Designing a nanobody against ribosomal protein uS15

The target is uS15, a protein of the small ribosomal subunit, from Chlorobaculum tepidum. The site spans helical stretches around E10, R34 and R63 and a tail running from D86 to K89.

Target sequence: MGLTKEHKTEIITKFGDSATDTGKAEVQVALFTRRITDLTGHLQQHPKDKHSRRGLLMLVGKRKRVLNYLKKVDIERYRKVLADLDLRK

Starting nanobody sequence: QVQLVESGGGLVQSGDSLRLSCTASGRISNIVLMGWYRQAPGKRRELVADILGKGIIHYADSVKGRFTISRDNTKDTVYLQMNSLKPEDTAVYYCNAYIDSSARKYWGKGTQVTVSS

The predicted pose of the binder on its target:
Amino acid sequence: MGLTKEHKTEIITKFGDSATDTGKAEVQVALFTRRITDLTGHLQQHPKDKHSRRGLLMLVGKRKRVLNYLKKVDIERYRKVLADLDLRK
Amino acid sequence: QVQLVESGGGLVQSGDSLRLSCTASGRISNIVLMGWYRQAPGKRRELVADILGKGIIHYADSVKGRFTISRDNTKDTVYLQMNSLKPEDTAVYYCNAYIDSSARKYWGKGTQVTVSS
Repeated sequence: MGLTKEHKTEIITKFGDSATDTGKAEVQVALFTRRITDLTGHLQQHPKDKHSRRGLLMLVGKRKRVLNYLKKVDIERYRKVLADLDLRK
Repeated sequence: QVQLVESGGGLVQSGDSLRLSCTASGRISNIVLMGWYRQAPGKRRELVADILGKGIIHYADSVKGRFTISRDNTKDTVYLQMNSLKPEDTAVYYCNAYIDSSARKYWGKGTQVTVSS
């Protein structure tokens, strides 16, 4: 189950510098987080779907890498995005 | 163990309003997402509205302008204000929450909303 166009736009508008800004680290973290929540729910209903489980693990890894990058380059932006999404550090 | 408890459902007439609430309890840390789904008889469960983080809100097209979702983080509670209700809104309404520390979505048992013409 993929992220809808409307979900992407809502996230980009909230965190981006414009409605089309998909490159900003905070936007990427929010998009990954939305996809993680959706795929987690899917896997609770379809626990034997190994393809989706691999996809979930890849999304978690991608979000971690973007968060680690942000932590290195701007600790205050890192802290803020964790707070805004209610994520653990 | 996390439990979600819905309340506020009932039988109303077309054009009426209802306010649903859902409170999370148990071993709770950070609730990344809270929201509402609904399921009418013979239909699949569908998203109504949810809130990601501190205010990234999404509504299904069928409820935009009529329903308002809000969240009180101090009480771990999500609300759904449902205005201008229609018979098509008749369904069992389910609360959900995603908690990142447990990497799990949780669901309530549901509350019935019935809208008569």

Both chains are numbered sequentially, without an antibody numbering scheme. Every structure and outcome here is a computed view of the interface, and none comes from the laboratory.

At the start, the nanobody's CDR1 lies by target D86, CDR2 reaches from the first helix across to R34 and D84, and CDR3 lies by T37 and R63. Mutations are always in the binder, and each variant is built from and compared with the best design so far.

Binder A103, in CDR3, only grazes target T40 and Q44. Is A103R an upgrade or a downgrade for binding? A predicted upgrade, and it is carried forward. The arginine packs against target V60. Its long hydrocarbon stem probably reaches a nonpolar surface that alanine is too short to cover.

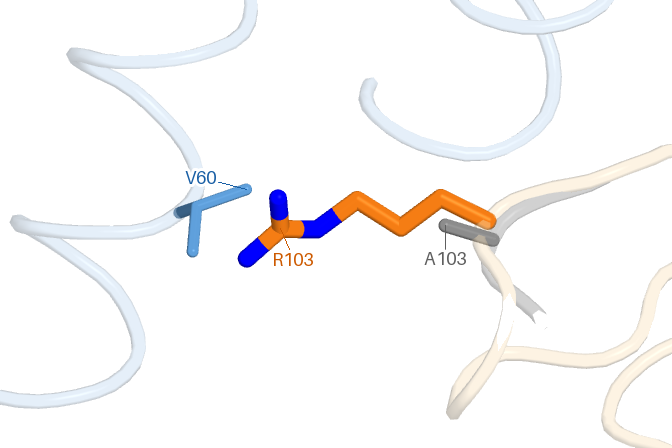
A103R beside target V60, with the old side chain gray, the new one orange and target residues blue, as in all the close-ups. Throughout, dashed lines are the polar contacts of just the one model drawn; the description keeps to bonds found in a majority of the models.

In CDR2, binder L52 rests against target R34 and L85, while G53 skims D84, L85 and D86. Does L52I with G53N bring stronger binding? No, predicted binding weakens greatly, and no reliable bound arrangement emerges. Branching near the backbone at 52 or a side chain at 53 could crowd the loop, but the pair does not tell us which.

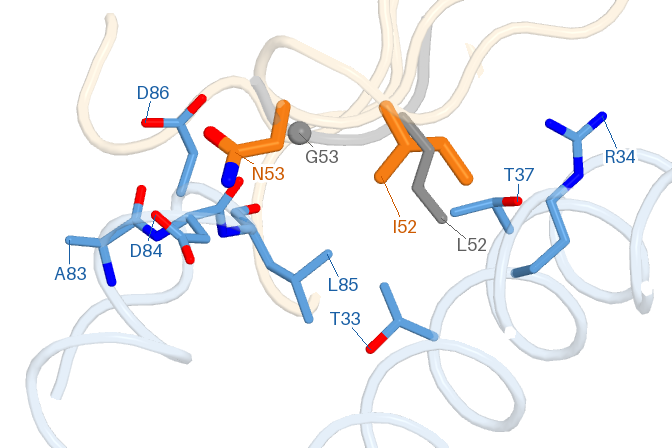
L52I and G53N laid onto the earlier design's pose, near target R34, D84, L85 and D86.

Would G53F, at that same lightly touching glycine, improve, impair or maintain binding? It likely impairs it. The ring packs on target F15, A30, T33 and L85, and binder V32 gains contact with D86. However, binder L52 leaves L85, and K54 loses its packing on A83 and its backbone hydrogen bond to D84. The ring seems to make room by displacing its neighbors.

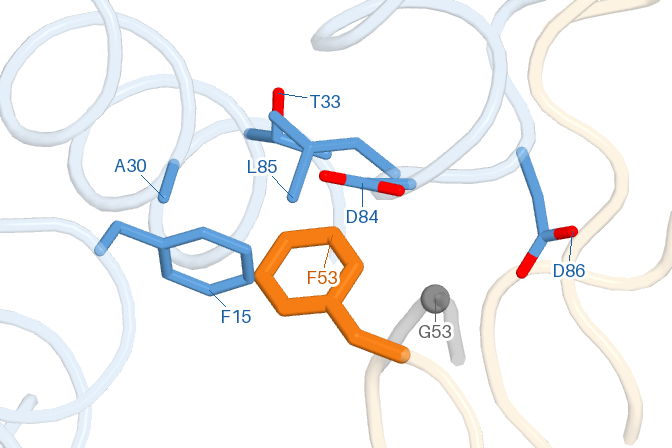
G53F among target F15, A30, T33 and L85.

Binder G55, further along CDR2, hardly meets target K14. What affinity change should we expect from G55R? None to speak of, so it is not kept. The arginine hydrogen-bonds to the K14 backbone and forms a salt bridge with target D84, but also approaches the positive K80. Attraction and repulsion may roughly cancel.

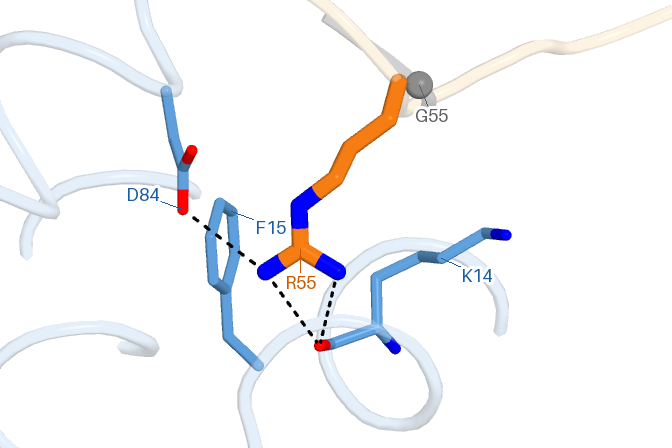
G55R with target K14, F15 and D84.

Binder D50, in CDR2, forms a salt bridge with target R34, and R104, in CDR3, brushes T40 and Q44. Does the D50G and R104I variant retain, exceed or fall short of the binding of the best design so far? It is predicted to fall far short, and cannot be placed on the target with confidence. The missing salt bridge is the natural suspect, although R104I may contribute.

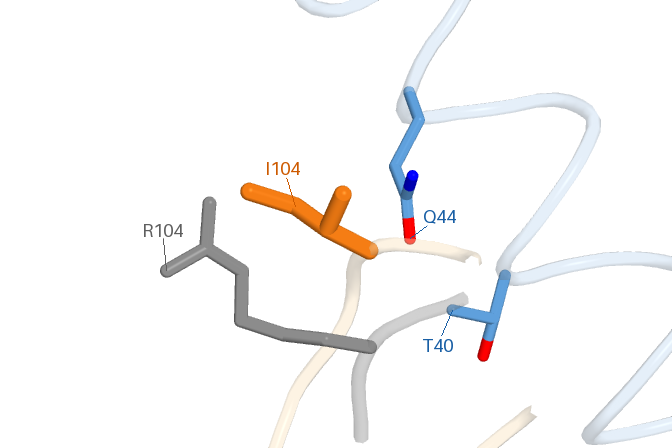
R104I laid onto the earlier design's pose, beside target T40 and Q44.

Binder N30, in CDR1, hydrogen-bonds to the backbone of target D86 and leans on R88. How should we rate N30D for binding? Neutral, most likely, and asparagine stays. Aspartate still packs on R88 but loses the hydrogen bond, while binder H58 loses its packing on E6 and its hydrogen bond to E10. A negative charge near R88 may compensate.

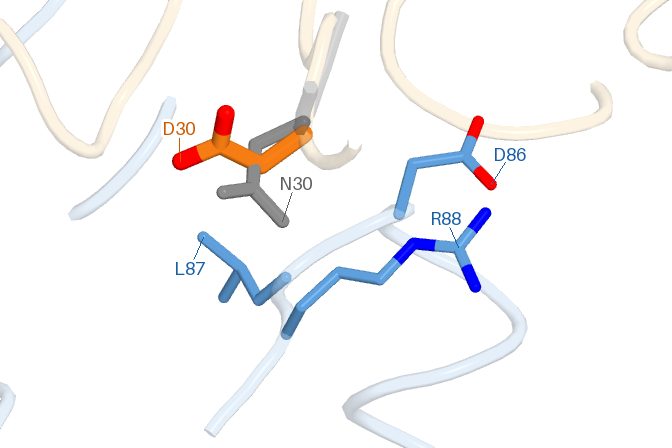
N30D beside target D86, L87 and R88.

Binder H58, in CDR2, packs on target E6, H7 and E10 and hydrogen-bonds to the last two, while R103 lies against V60. Is H58Y with R103G an upgrade or a downgrade? A large predicted downgrade. Tyrosine keeps only the packing on H7, and glycine merely grazes T40. The larger ring may not suit histidine's polar niche, but the V60 contact goes too, so we cannot divide the blame.

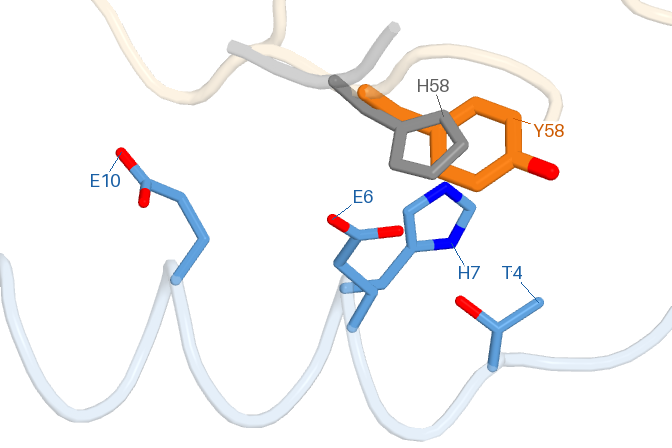
H58Y with target T4, E6, H7 and E10.

Binder K105, in CDR3, packs on target T37 and hydrogen-bonds through its backbone to Q44, and G55 lies just within reach of K14. Does G55E with K105S give stronger binding? No, modelled binding weakens. Glutamate gains a salt bridge with K14 and serine keeps the Q44 bond, but the T37 packing disappears, as does that of binder K54 on A83. Shortening residue 105 may cost more than the new bridge repays.

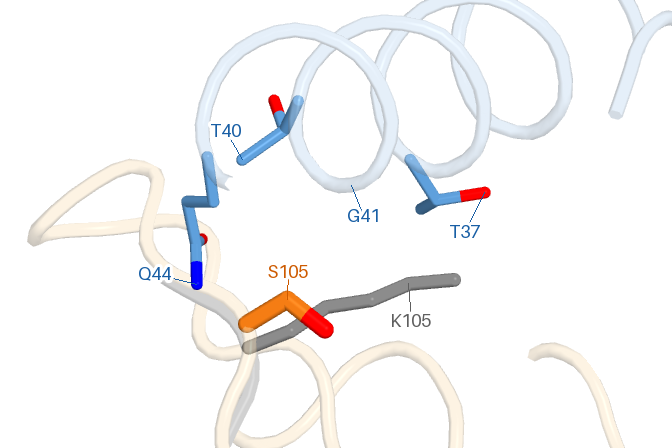
K105S near target T37, T40, G41 and Q44.

Return to binder L52, lying against target R34 and L85. Would L52N improve, impair or maintain binding? It likely impairs it severely, leaving no dependable model of the complex. Asparagine is close to leucine in size, but its polar amide is presumably a poor partner for L85 and the hydrocarbon stem of R34.

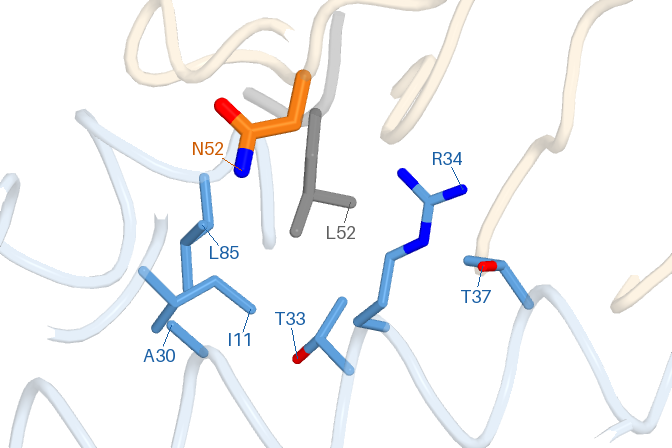
L52N laid onto the earlier design's pose, near target R34 and L85.

Take binder G55 at the fringe of target K14 again, and K105 with its contacts to T37 and Q44. What affinity change is expected for G55N with K105R? An increase, and both mutations are carried forward. N55 still hardly meets K14, and binder K54 slips off A83. R105 keeps the Q44 bond, packs on T37 and G41, hydrogen-bonds to the side chain and backbone of T37, and forms a salt bridge with D38. Arginine's broad charged tip is a plausible source of the gain, though neither mutation is tested alone.

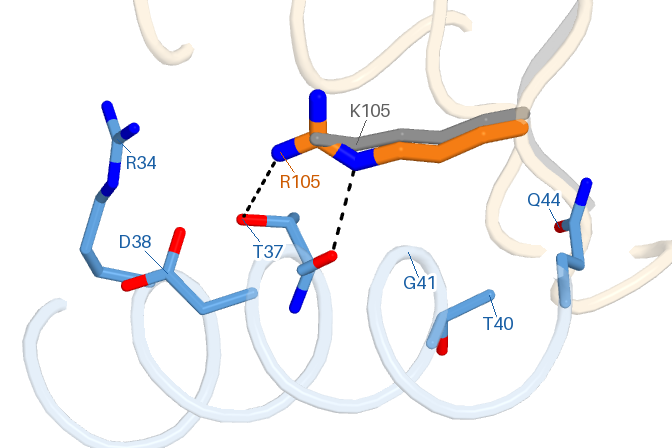
K105R with target T37, D38, G41 and Q44.

In CDR1, binder N30 now hydrogen-bonds to the backbones of target D86 and R88, and V32 packs on L87. Does N30D with V32L retain, exceed or fall short of the current binding? It falls far short in the prediction. D30 only skims D86, while L32 spreads over T33, L85 and L87. Binder L52 gains T33, but I56 leaves I11 and K14, and framework R71 loses its salt bridge with D86. Since N30D was neutral in an earlier background, crowding by leucine is a reasonable guess.

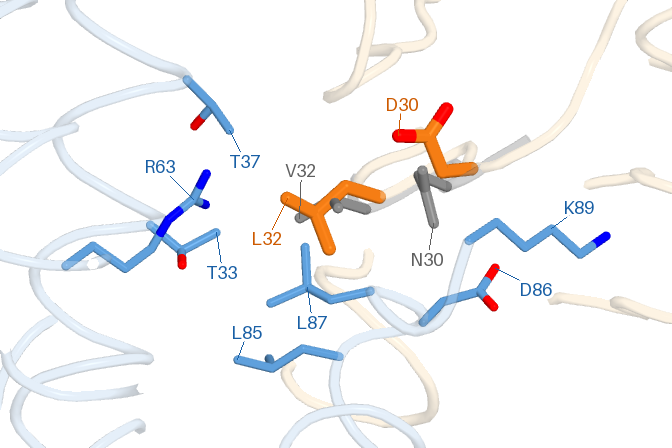
V32L and N30D near target T33, L85, D86 and L87.

How should we rate L52V, which shortens the binder side chain resting on target R34 and L85? Very harmful to binding, most likely. Valine scarcely reaches T33, R34 or L85. Binder N55 gains a backbone hydrogen bond to K14, but N30 loses its bond to D86, H58 its bond to E10, and I56 its packing on K14. Nonpolar character seems insufficient without leucine's reach.

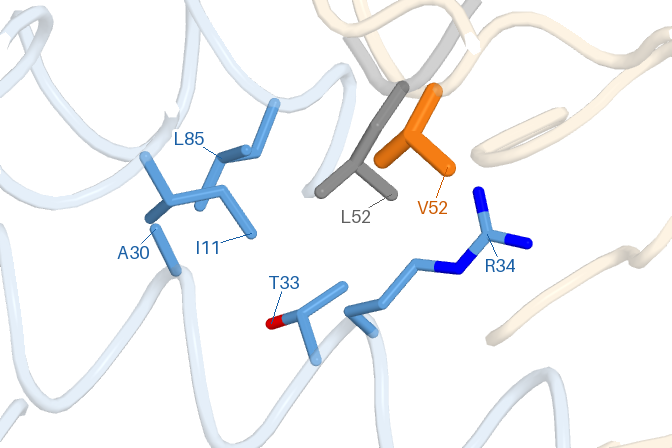
L52V facing target T33, R34 and L85.

Consider binder D50 again, paired with target R34. Is D50K an upgrade or a downgrade? A steep predicted downgrade. The salt bridge gives way to neighboring positive charges. Binder L52 leaves R34, I56 leaves K14, and H58 loses its bond to E10, while N30 gains L87 and N55 a backbone bond to K14. Together with the D50G variant, this suggests that R34 needs an acidic partner.

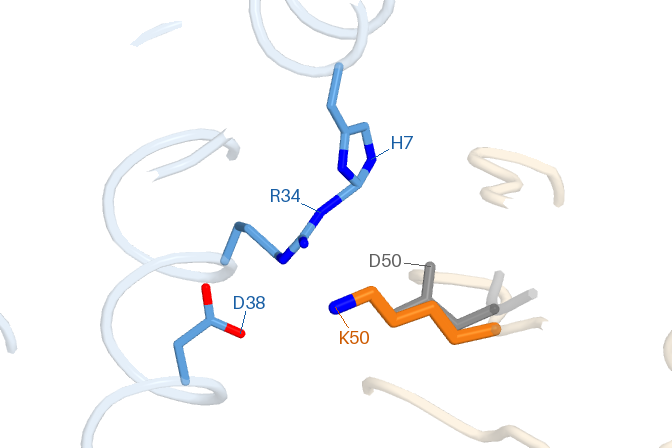
D50K with target H7, R34 and D38.

Binder V32 sits against target L87. Does V32I, just one carbon larger, bring stronger binding? No, predicted binding weakens sharply. Isoleucine packs on L85, D86 and L87, so the contacts alone do not explain the loss. As with the V32L variant, extra bulk may fit poorly against the target's tail.

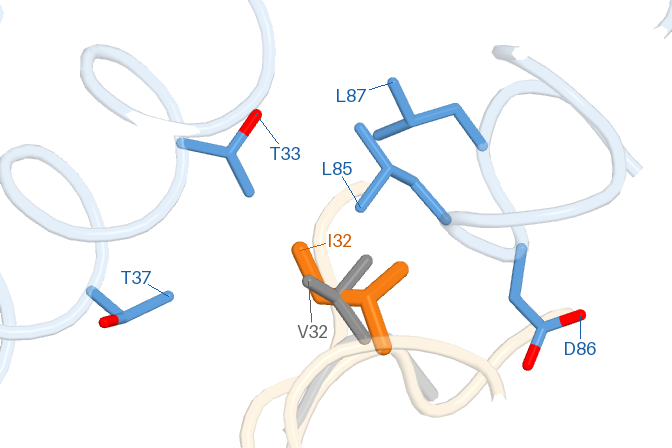
V32I beside target L85, D86 and L87.

Binder K54, in CDR2, packs on target D84, and their backbones share a hydrogen bond. Would K54D improve, impair or maintain binding? It likely impairs it badly, and no convincing placement on the target remains. Aspartate could in principle make the same backbone bond, but its charge is probably repelled by target D84 and D86.

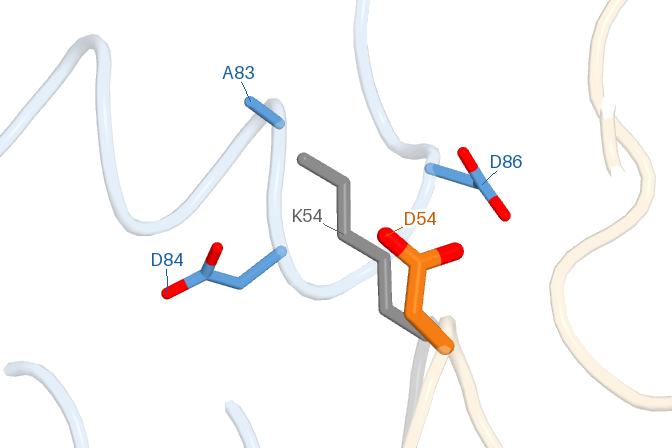
K54D laid onto the earlier design's pose, near target A83, D84 and D86.

In CDR3, binder D100 forms a salt bridge with target R63 and packs on L87, while R103 covers V60. What affinity change is expected for D100T with R103S? A decrease. T100 only brushes D86, and S103 only brushes T40. Binder R104 picks up Q44, but N30 loses its bond to the D86 backbone. Either mutation could account for the drop, since each gives up contacts.

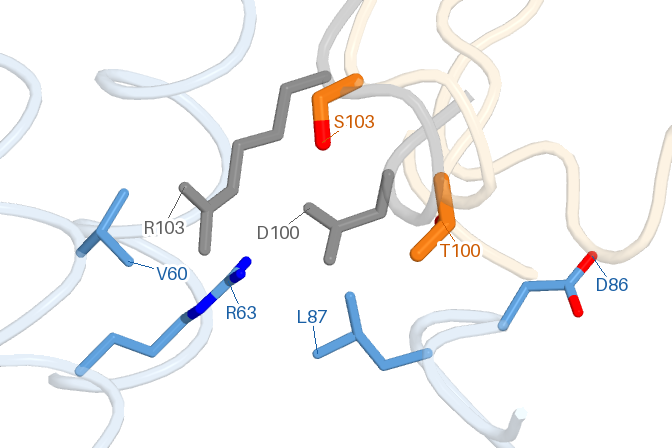
D100T and R103S with target V60, R63, D86 and L87.

Does L52I alone, at the binder leucine that contacts target R34 and L85, retain, exceed or fall short of the current binding? It is computed to fall far short. Isoleucine holds R34 but loses L85, binder I56 comes off I11 and K14, and N30 loses its bond to D86. The two isomers differ in where they branch, so shape appears to matter here as well as size and polarity.

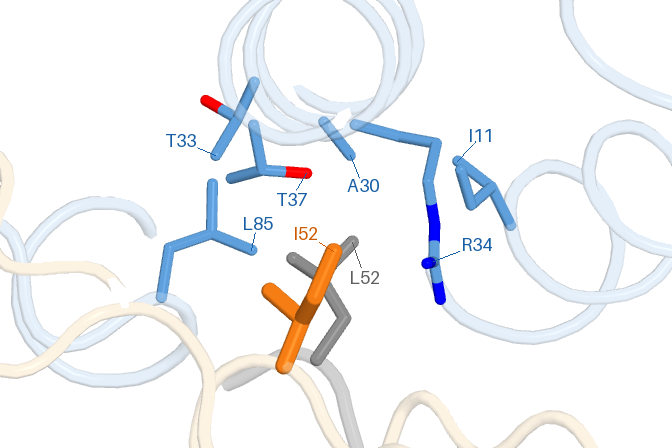
L52I near target T33, R34 and L85.

How should we rate D100T by itself, replacing the binder's partner for target R63 and L87? Harmful to binding, most likely. Threonine loses both and just grazes D86. Binder N30 gains a hydrogen bond to D86 and R104 packs on Q44, but R103 leaves V60 and R105 stops packing on T37. The R63 salt bridge may help hold the whole of CDR3 in place.

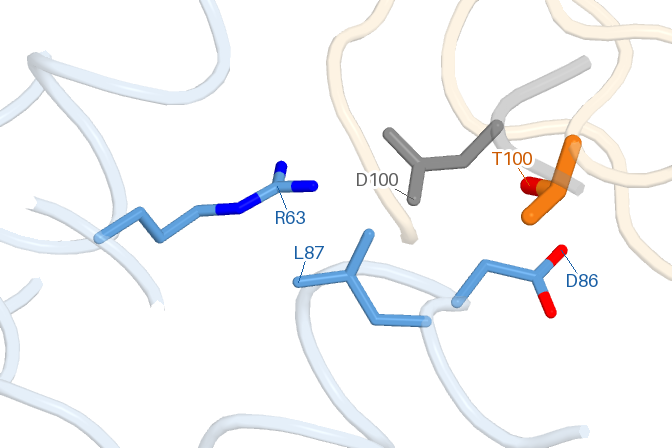
D100T with target R63, D86 and L87.

In CDR1, binder I28 has no lasting contact with the target, and I31 only skims D86. Is I28T with I31L an upgrade or a downgrade? A predicted upgrade, and both are kept. T28 stays clear of the target and L31 still only skims D86, so their contacts offer no explanation. An effect on the loop's shape is possible.

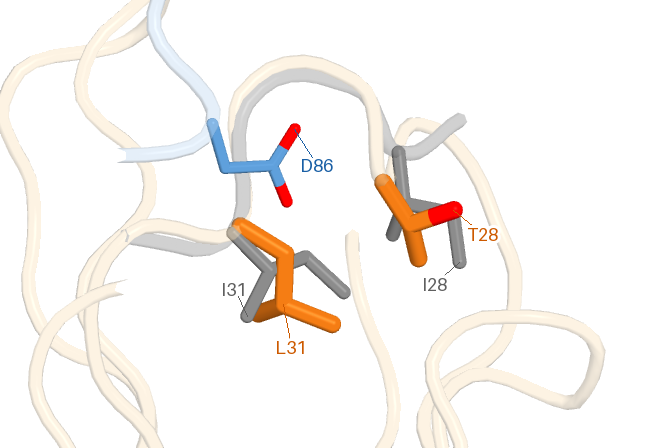
I31L and I28T with target D86.

That variant is the best design overall. It carries I28T, I31L, G55N, A103R and K105R, has a confidently modelled interface, and is predicted to bind far better than the starting nanobody.

Final nanobody sequence: QVQLVESGGGLVQSGDSLRLSCTASGRTSNLVLMGWYRQAPGKRRELVADILGKNIIHYADSVKGRFTISRDNTKDTVYLQMNSLKPEDTAVYYCNAYIDSSRRRYWGKGTQVTVSS

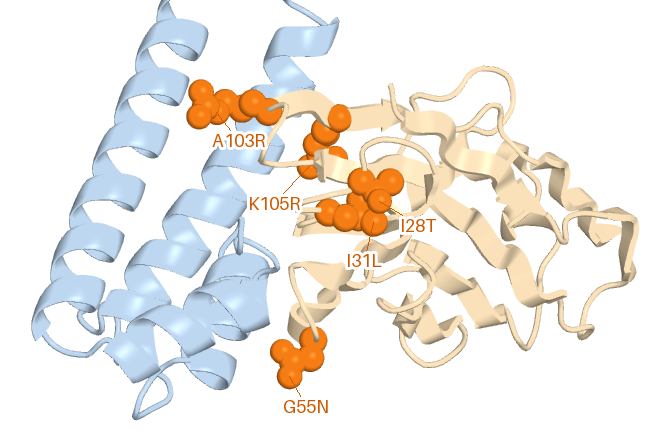
The final complex, with the target pale blue, the binder pale orange, and side chains that differ from the start as orange spheres.

So what does this target want from a binder? The predictions favor leucine at binder position 52, against target R34 and L85, with glycine beside it at 53 and a compact valine at 32 against L87. They favor aspartates at binder 50 and 100 to meet target R34 and R63, and lysine at 54, which in the final model forms a salt bridge with D84.

In CDR3, they favor arginine at 103 to reach target V60, and probably arginine at 105 to engage T37 and D38. The best model also keeps binder I56 and H58 on the first helix, Y98 on T37 and T40, and R71 paired with D86, though none of these is varied alone. Binder positions 30 and 55 look more forgiving.

The predictions discourage a shorter, polar or differently branched residue at 52, added bulk at 32 or 53, reversed charge at 50 or 54, and loss of the acid at 100. Extra contacts are no guarantee of better predicted binding here, especially when they come at the expense of those the neighboring residues already make.